The target was the Ecp2 effector protein-like domain-containing protein from the Colletotrichum destructivum species complex.

Target sequence: MGVTPFPNAVCEPFTTSNNATVAVFRQDPVSSNKSHYMTIKMVTGHTIWNRNRAGKYEDDFCDNIRSTHSNSSSPRMPLIAECVAVKEWAVANAGHWVVSKKNLDKHKRVVLLAVGTCAFIVGATEENHADTGIIVSSKDVTKAMQDGIENPRLEGRVEVAGRFSCITGDGRDKVAANWYIANIETSDWDE

Starting binder sequence: MELDEDEEDLREYLKIIENLLKNRSGGKLTEEEIKEEILETFEDYLEKLGYDLSDFKDVKKEFV

Co-folded model of the target and the binder:
């Protein structure tokens, strides 16, 4: 059991298209429970990953994707190569996170996926009206990551603040949410 | 933690999954396919969390 960069992360090896093996950290409290028993109540108060077995439903849950790239340079900014690995994992692994309202409100930002310096993070907006939180798919992550890493403003590094509208727990209504491509250790985006 | 409280929390979560399947399948899932996915989600989480599936038969009947 290694040290995780954020609570309830599952660490999984992932082979990139360049045949490099990286550690992918995914928000998943159900699967991160190894030697200690979590109750269902504890799990449902968190952000939960569900695999989309056989593509049973349309998983474009978020739309109206907008982004703003950072113009400043820092050695701690996400490396594009690690962000590419995040995107490749999201392409290869169909599923979604149910991001609970309680978890989102309490922590302000929730890390969904990370490789090295590069994390995909979601957060509530100042007008958070979702009663049941939001649902974000790996396809939504893929689209947001693609936008960020195809149009970098700094050589080899990228940092992005973004916004999209995602369905809520009723499976129908959409609410605005923030997303970020950032380094967890320097993630003071939107404070 | 009492099983009745765990049952209610599980129902709440499974309802979100049910809503997703019903409202986002674009008509591609039959009622039976929806029930199958809910059942798999239910059983997968209970097993991973170390619960006995037989202790949640009433919840299973509600969604299947």
């Amino acid at each position: 059991m290694g040290v995780t960069p954020f609570p309830n992360a599952v660490c999984e090896p992932f082979t990139t298209s360049n045949n490099a093996t990286v550690a992918v950290f995914r928000q998943d409290p159900v699967s991160s429970n190894k030697s200690h028993y979590m109750t269902i109540k504890m799990v449902t108060g968190h952000t939960i990953w569900n695999r989309n077995r056989a593509g049973k439903y349309e998983d474009d849950f978020c739309d109206n994707i907008r982004s703003t790239h950072s113009n400043s340079s820092s050695p701690r900014m996400p490396l594009i190569a690690e962000c590419v690995a995040v995107k490749e994992w999201a392409v290869a692994n169909a599923g979604h996170w149910v991001v609970s309202k309680k978890n989102l409100d309490k922590h302000k930002r929730v890390v969904l996926l990370a490789v090295g310096t590069c994390a995909f993070i979601v957060g509530a907006t100042e007008e958070n009206h979702a009663d049941t939180g939001i649902i974000v798919s790996s396809k939504d992550v893929t689209k947001a990551m693609q936008d960020g890493i195809e149009n970098p403003r700094l050589e080899g590094r990228v940092e992005v603040a973004g916004r999209f509208s995602c369905i809520t727990g009723d499976g129908r209504d959409k609410v605005a949410a923030n997303w970020y491509i950032a380094n967890i250790e320097t993630s003071d985006w939107d404070e | 933690m009492e099983l009745d409280e765990d049952e209610e929390d599980l129902r709440e979560y499974l309802k979100i999954i049910e809503n997703l399947l019903k409202n986002r399948s674009g008509g591609k899932l039959t009622e039976e396919e929806i029930k199958e996915e809910i059942l798999e989600t239910f059983e997968d989480y209970l097993e991973k969390l170390g619960y006995d599936l037989s202790d949640f038969k009433d919840v299973k009947k509600e969604f299947v």

All structures and binding outcomes described here were computed, not measured.

## Variant 1: Leu20 to Glu

Changing the binder's Leu20 to Glu weakened predicted binding. From the first helix, leucine had rested against the target's Phe61, His96 and Ile135, whereas the glutamate variant could not be placed reliably. Burying a charge in this largely nonpolar patch was probably costly. The starting design remained the parent sequence.

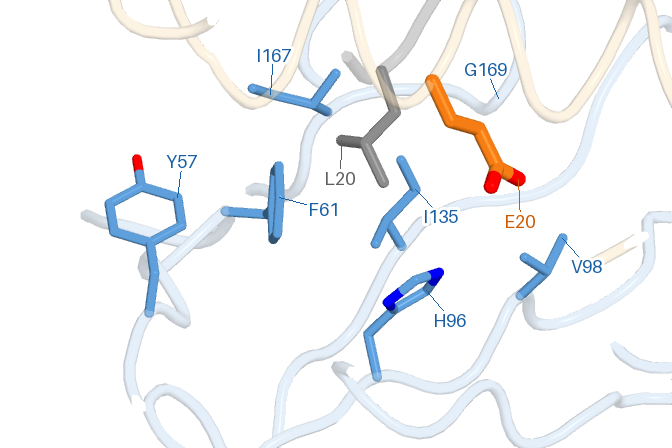
Binder Leu20 to Glu, with the old side chain in gray, the new one in orange and target residues, including Phe61, His96 and Ile135, in blue. Dashes in these pictures mark polar contacts in a single prediction; the text follows the consensus of the predictions, so the two can differ.

## Variant 2: Arg24 to Ile

Arg24 to Ile, in the loop between the binder's helices, was disfavored by the calculation. Arginine had hydrogen-bonded to the target backbone at Glu58 and Asp60 and lain against Phe61 and Ile167. No dependable binding arrangement emerged with isoleucine, perhaps because its branched side chain fitted poorly and offered no hydrogen bonds. Arg24 stayed.

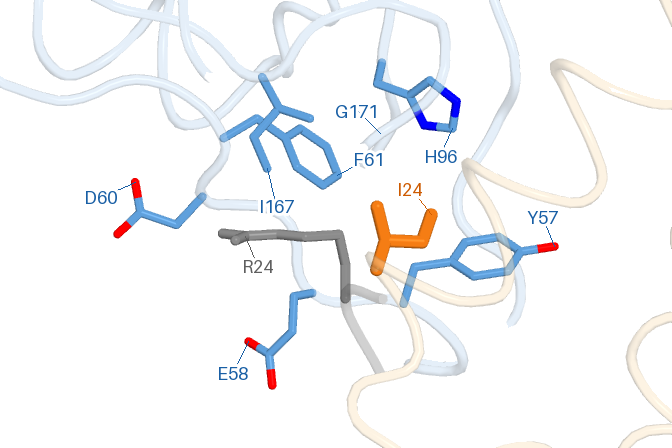
Binder Arg24 to Ile, with target Glu58, Asp60, Phe61 and Ile167.

## Variant 3: Asn23 to Tyr

Predicted binding was much stronger after Asn23 to Tyr, at the end of the binder's first helix. Asparagine's hydrogen bond to the backbone of target Asp170 was lost, but tyrosine kept the contact with target Gly171 and also reached Arg172. A broad ring against arginine plausibly outweighed that bond, although contacts elsewhere changed too. This variant became the parent sequence.

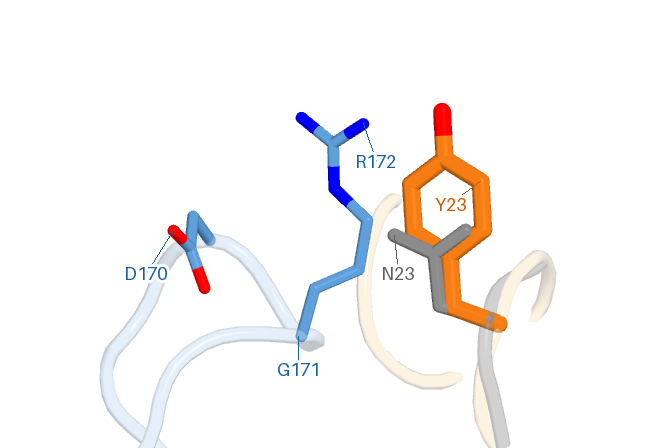
Binder Asn23 to Tyr, beside target Asp170, Gly171 and Arg172.

## Variant 4: Tyr23 to Asp

At the same binder position, Tyr23 to Asp was expected to hurt greatly. The ring that had covered target Gly171 and Arg172 was gone, and the binder's placement became uncertain. Aspartate might seem a natural partner for arginine, but it offered little packing surface and may have been repelled by target Asp170. Tyr23 was retained.

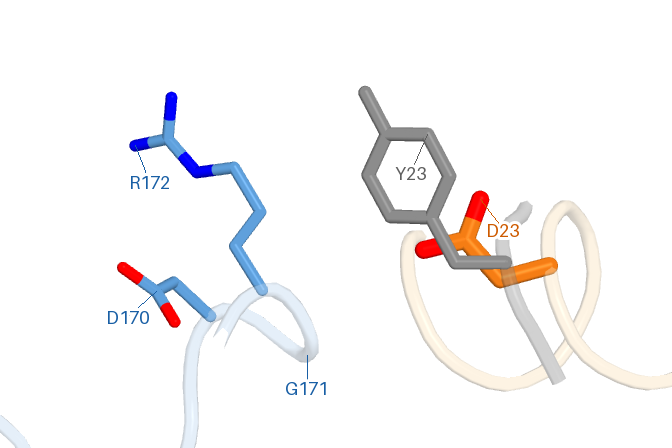
Binder Tyr23 to Asp, beside target Asp170, Gly171 and Arg172.

## Variant 5: Ile17 to Glu

The calculation strongly disfavored Ile17 to Glu in the binder's first helix. Isoleucine had only grazed the target's Asn50, Tyr57 and His96, yet glutamate left no convincing model of the complex. Such light contacts did not explain so large an effect, though a charge partly shielded from water may have contributed. The substitution was dropped.

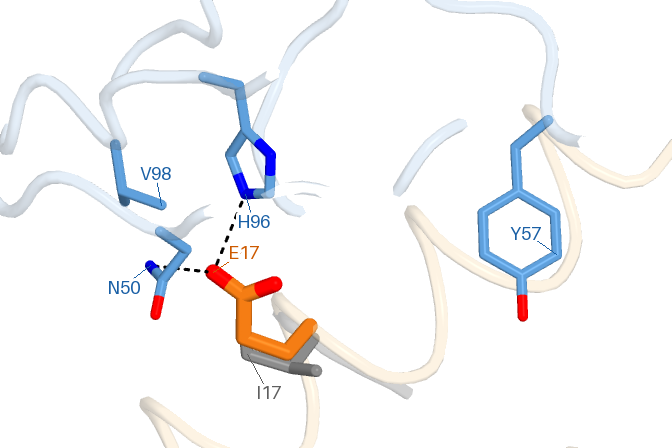
Binder Ile17 to Glu, near target Asn50, Tyr57, His96 and Val98.

## Variant 6: Ile17 to Gln

Ile17 to Gln also made predicted binding much weaker. Glutamine brushed target Asn50, His96 and Val98, and the binder shifted, its Tyr13 losing contact with target Val98. Since glutamine is neutral, charge alone could not account for both results at position 17. A nonpolar side chain may have been needed to support the binder's fold or seat its helix, and the parent sequence kept Ile17.

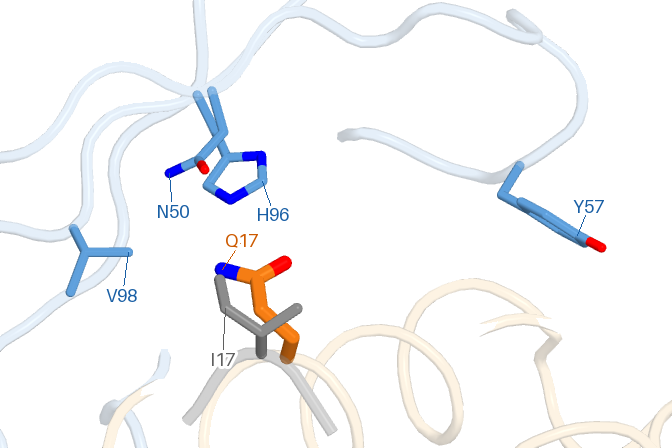
Binder Ile17 to Gln, near target Asn50, Tyr57, His96 and Val98.

## Variant 7: Glu40 to Tyr

In the binder's second helix, Glu40 to Tyr was expected to help substantially. A salt bridge with target Arg53 gave way to packing against the same residue. The binder also repositioned: its Arg24 gained a salt bridge with target Glu58, while the start of its first helix lost contacts with target Ile40 and Lys41. Exposed salt bridges often contribute little, so the ring, the new orientation or both could have supplied the gain. Tyr40 was carried forward.

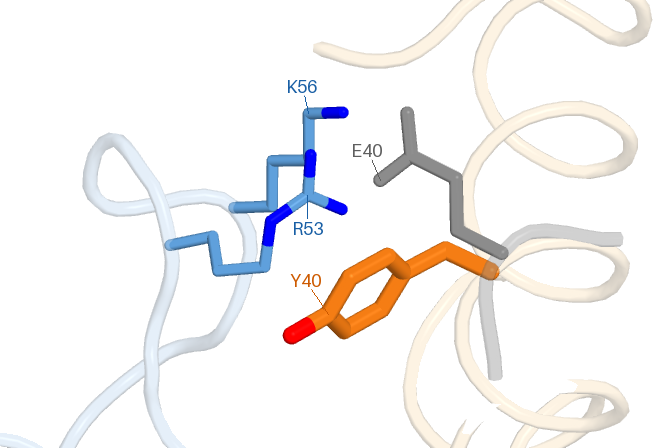
Binder Glu40 to Tyr, with target Arg53 and Lys56.

## Variant 8: Positions 1, 16, 26 and 49

Met1 to Ser, Ile16 to Thr, Gly26 to Pro and Leu49 to Phe together strengthened predicted binding, giving a new parent sequence. Binder position 1 had no persistent target contact before or after. In the first helix, Thr16 kept isoleucine's contacts with target Val98 and Gly169 but not Thr132. In the second, Phe49 added target Ile48 to leucine's partners, Pro29 and His46.

In the loop, Pro26 traded glycine's backbone hydrogen bond to target Glu58 for packing against Tyr57 and Glu58. Binder Ile17 now also met target Tyr57, and binder Ser25 hydrogen-bonded to the backbone of target Lys56. Proline may have stiffened the loop in a useful shape, but this variant could not assign credit to any one substitution.

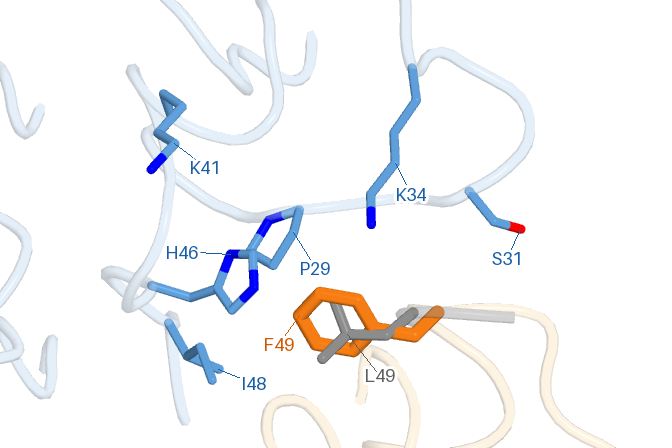
Binder Leu49 to Phe, with target residues including Pro29, His46 and Ile48.

## Variant 9: Tyr13 to Trp

With Tyr13 to Trp in the binder's first helix, predicted binding was weaker. Both rings lay against target Ile48 and Val98. Elsewhere, the binder gained contacts with target Val43 and Thr44, while its Phe49 lost target His46. These changes gave no clear explanation, although the bulkier ring may have disturbed the surrounding fit. Tyr13 was kept.

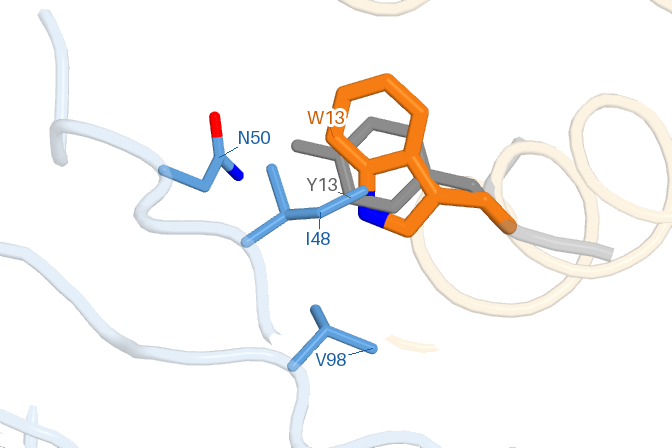
Binder Tyr13 to Trp, with target Ile48, Asn50 and Val98.

## Variant 10: Arg24 to His

Arg24 to His in the binder's loop left predicted binding about the same. Histidine preserved the backbone hydrogen bond with target Glu58 and the packing against Glu58, Phe61, Ile167 and Gly171. In place of the salt bridge, it hydrogen-bonded to Glu58 and the Gly171 backbone. Considered alongside the isoleucine variant, this suggested that packing combined with hydrogen bonding mattered more than a full positive charge. The parent sequence retained arginine.

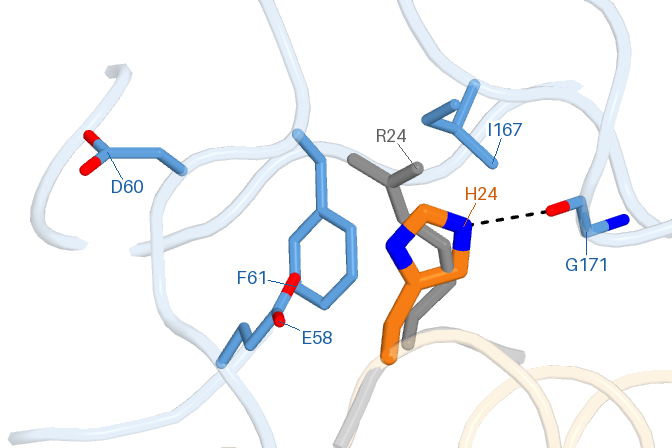
Binder Arg24 to His, among target Glu58, Phe61, Ile167 and Gly171.

## Variant 11: Positions 20, 24, 37 and 49

The combination of Leu20 to Gly, Arg24 to Ile, Glu37 to Asp and Phe49 to Gln was heavily disfavored by the calculation and was discarded. No reliable complex was obtained. In the parent sequence, Leu20 had contacted target Tyr57, His96 and Ile135, and Arg24 had engaged target Glu58 and its surroundings. On the second helix, Glu37 had formed salt bridges with target Arg53 and Lys56, and Phe49 had covered target Pro29, His46 and Ile48.

Glycine removes a side chain and tends to destabilize helices, aspartate shortens an acid's reach, and glutamine is far more polar than phenylalanine. Arg24 to Ile had already been disfavored alone in the starting design, but each substitution's share here was unknown.

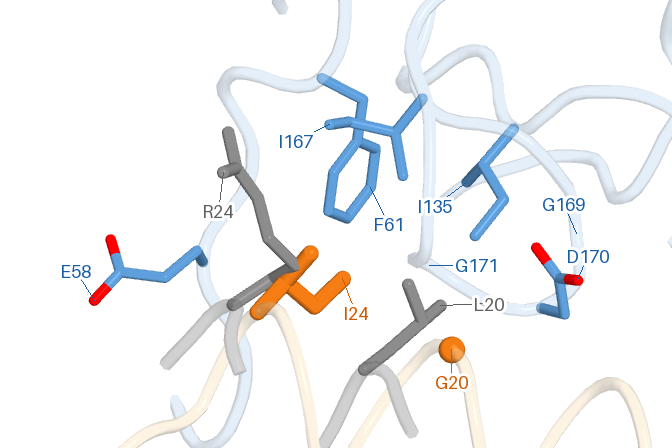
Binder Arg24 to Ile and Leu20 to Gly, with target residues including Glu58, Phe61, Ile135 and Ile167.

## Variant 12: Lys48 to Tyr

Lys48 to Tyr, on the binder's second helix, was expected to hurt. Lysine had packed and formed a salt bridge with target Asp28, and had hydrogen-bonded to the target backbone at Trp49 and Ser31. Tyrosine kept only the backbone-to-backbone bond with Ser31. This site apparently suited a flexible, positive side chain better than a ring, and Lys48 remained.

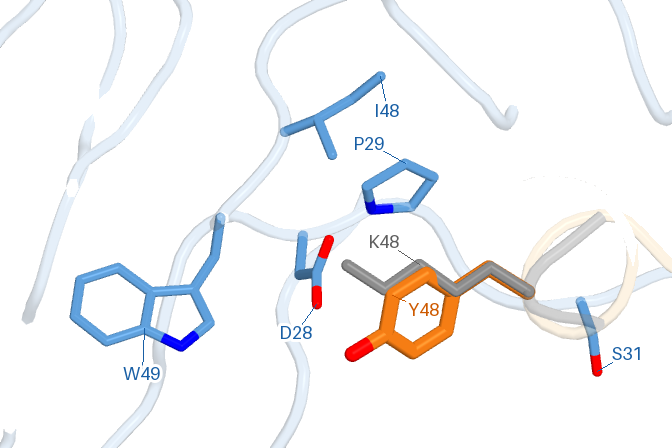
Binder Lys48 to Tyr, near target Asp28, Ser31 and Trp49.

## Variant 13: Tyr23 to Phe

The calculation was essentially indifferent to Tyr23 to Phe in the binder. Phenylalanine lost the hydrogen bond to target Arg172 but still lay against that residue and also touched Gly171. Because asparagine and aspartate had both fared much worse than tyrosine, the ring appeared to matter more than the hydroxyl. The parent sequence was unchanged.

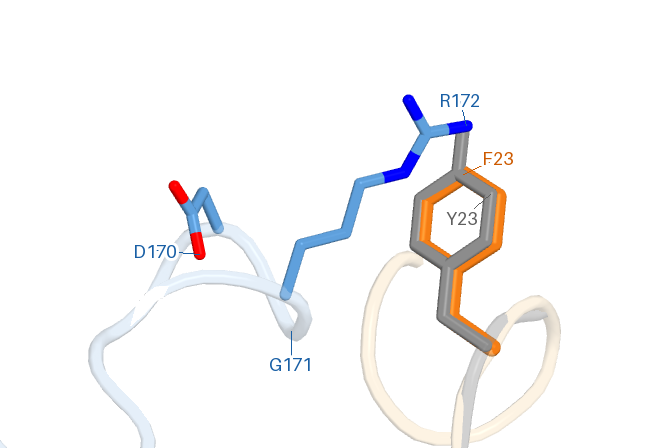
Binder Tyr23 to Phe, beside target Asp170, Gly171 and Arg172.

## Variant 14: Pro26 to His

Pro26 to His in the binder's loop gave weaker predicted binding. Histidine contacted target Glu58 and added a hydrogen bond to it, but lacked proline's contact with target Tyr57. Binder Ile17 and Leu20 lost their packing against Tyr57 as well. The new bond probably could not compensate for the looser fit around that ring, and Pro26 stayed.

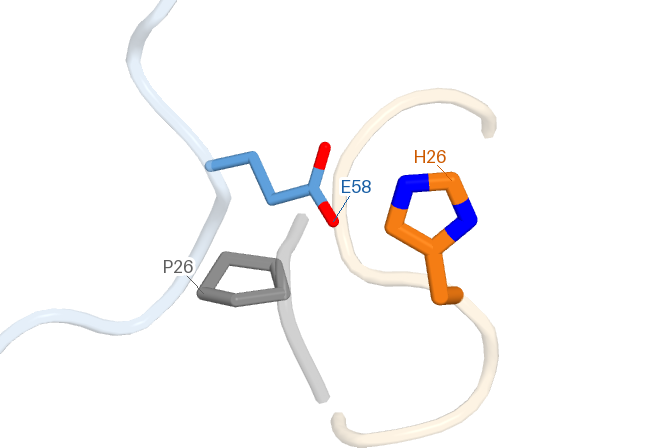
Binder Pro26 to His beside target Glu58, with the old binder superimposed on the new pose.

## Variant 15: Phe49 to Leu

Reverting the binder's Phe49 to Leu made no appreciable difference to predicted binding. Leucine still met target Pro29 and His46, though no longer Ile48. That extra contact therefore seemed dispensable, and the gain in variant 8 more likely came from among the other substitutions. Phe49 was left in the parent sequence.

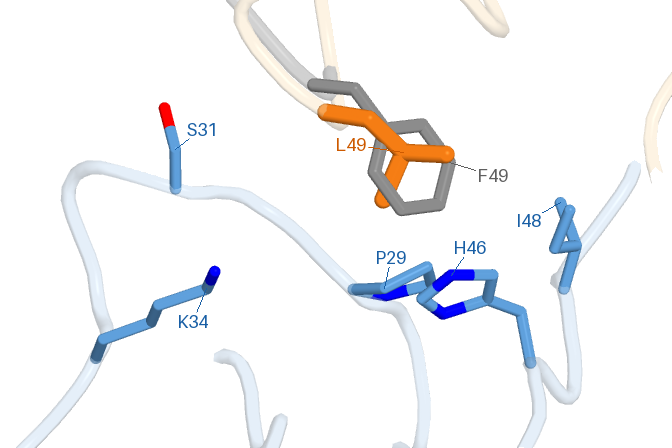
Binder Phe49 to Leu, with target residues including Pro29, His46 and Ile48.

## The final design and what the predictions favored

The best design overall was variant 8, with a confidently modelled interface and much stronger predicted binding than the start. It carried Met1 to Ser, Ile16 to Thr, Asn23 to Tyr, Gly26 to Pro, Glu40 to Tyr and Leu49 to Phe.

Final binder sequence: SELDEDEEDLREYLKTIENLLKYRSPGKLTEEEIKEEILYTFEDYLEKFGYDLSDFKDVKKEFV

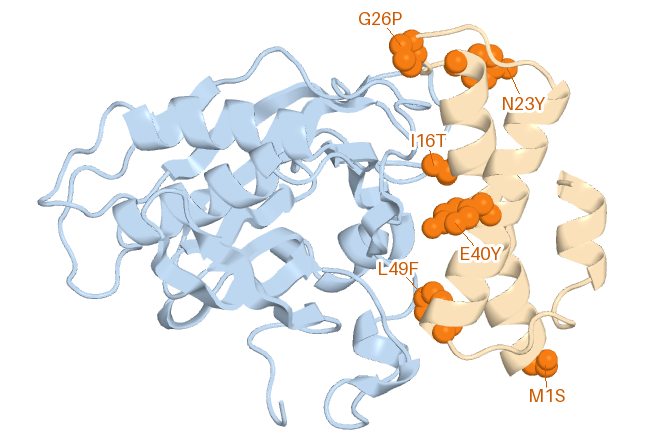
The whole final complex, with the target in pale blue, the binder in pale orange and the side chains that differ from the start as orange spheres.

The predictions favored aromatic rings against the target's arginines: Tyr or Phe at binder position 23 for Arg172, and Tyr at position 40 for Arg53. They also favored nonpolar Ile17 and Leu20 on the binder, facing the target patch formed by Tyr57, His96 and Ile135, with binder Pro26 adding to the packing around Tyr57. Binder position 24 did best with Arg or His, which could both pack and hydrogen-bond near target Glu58.

Elsewhere on the binder, the calculation preferred Tyr13 against target Ile48 and Val98, and positive Lys48 opposite target Asp28, while accepting either Leu or Phe at position 49. The choices it argued against were glutamate at 17 or 20, glutamine at 17, small polar or acidic residues at 23, isoleucine at 24, histidine at 26, tryptophan at 13 and tyrosine at 48.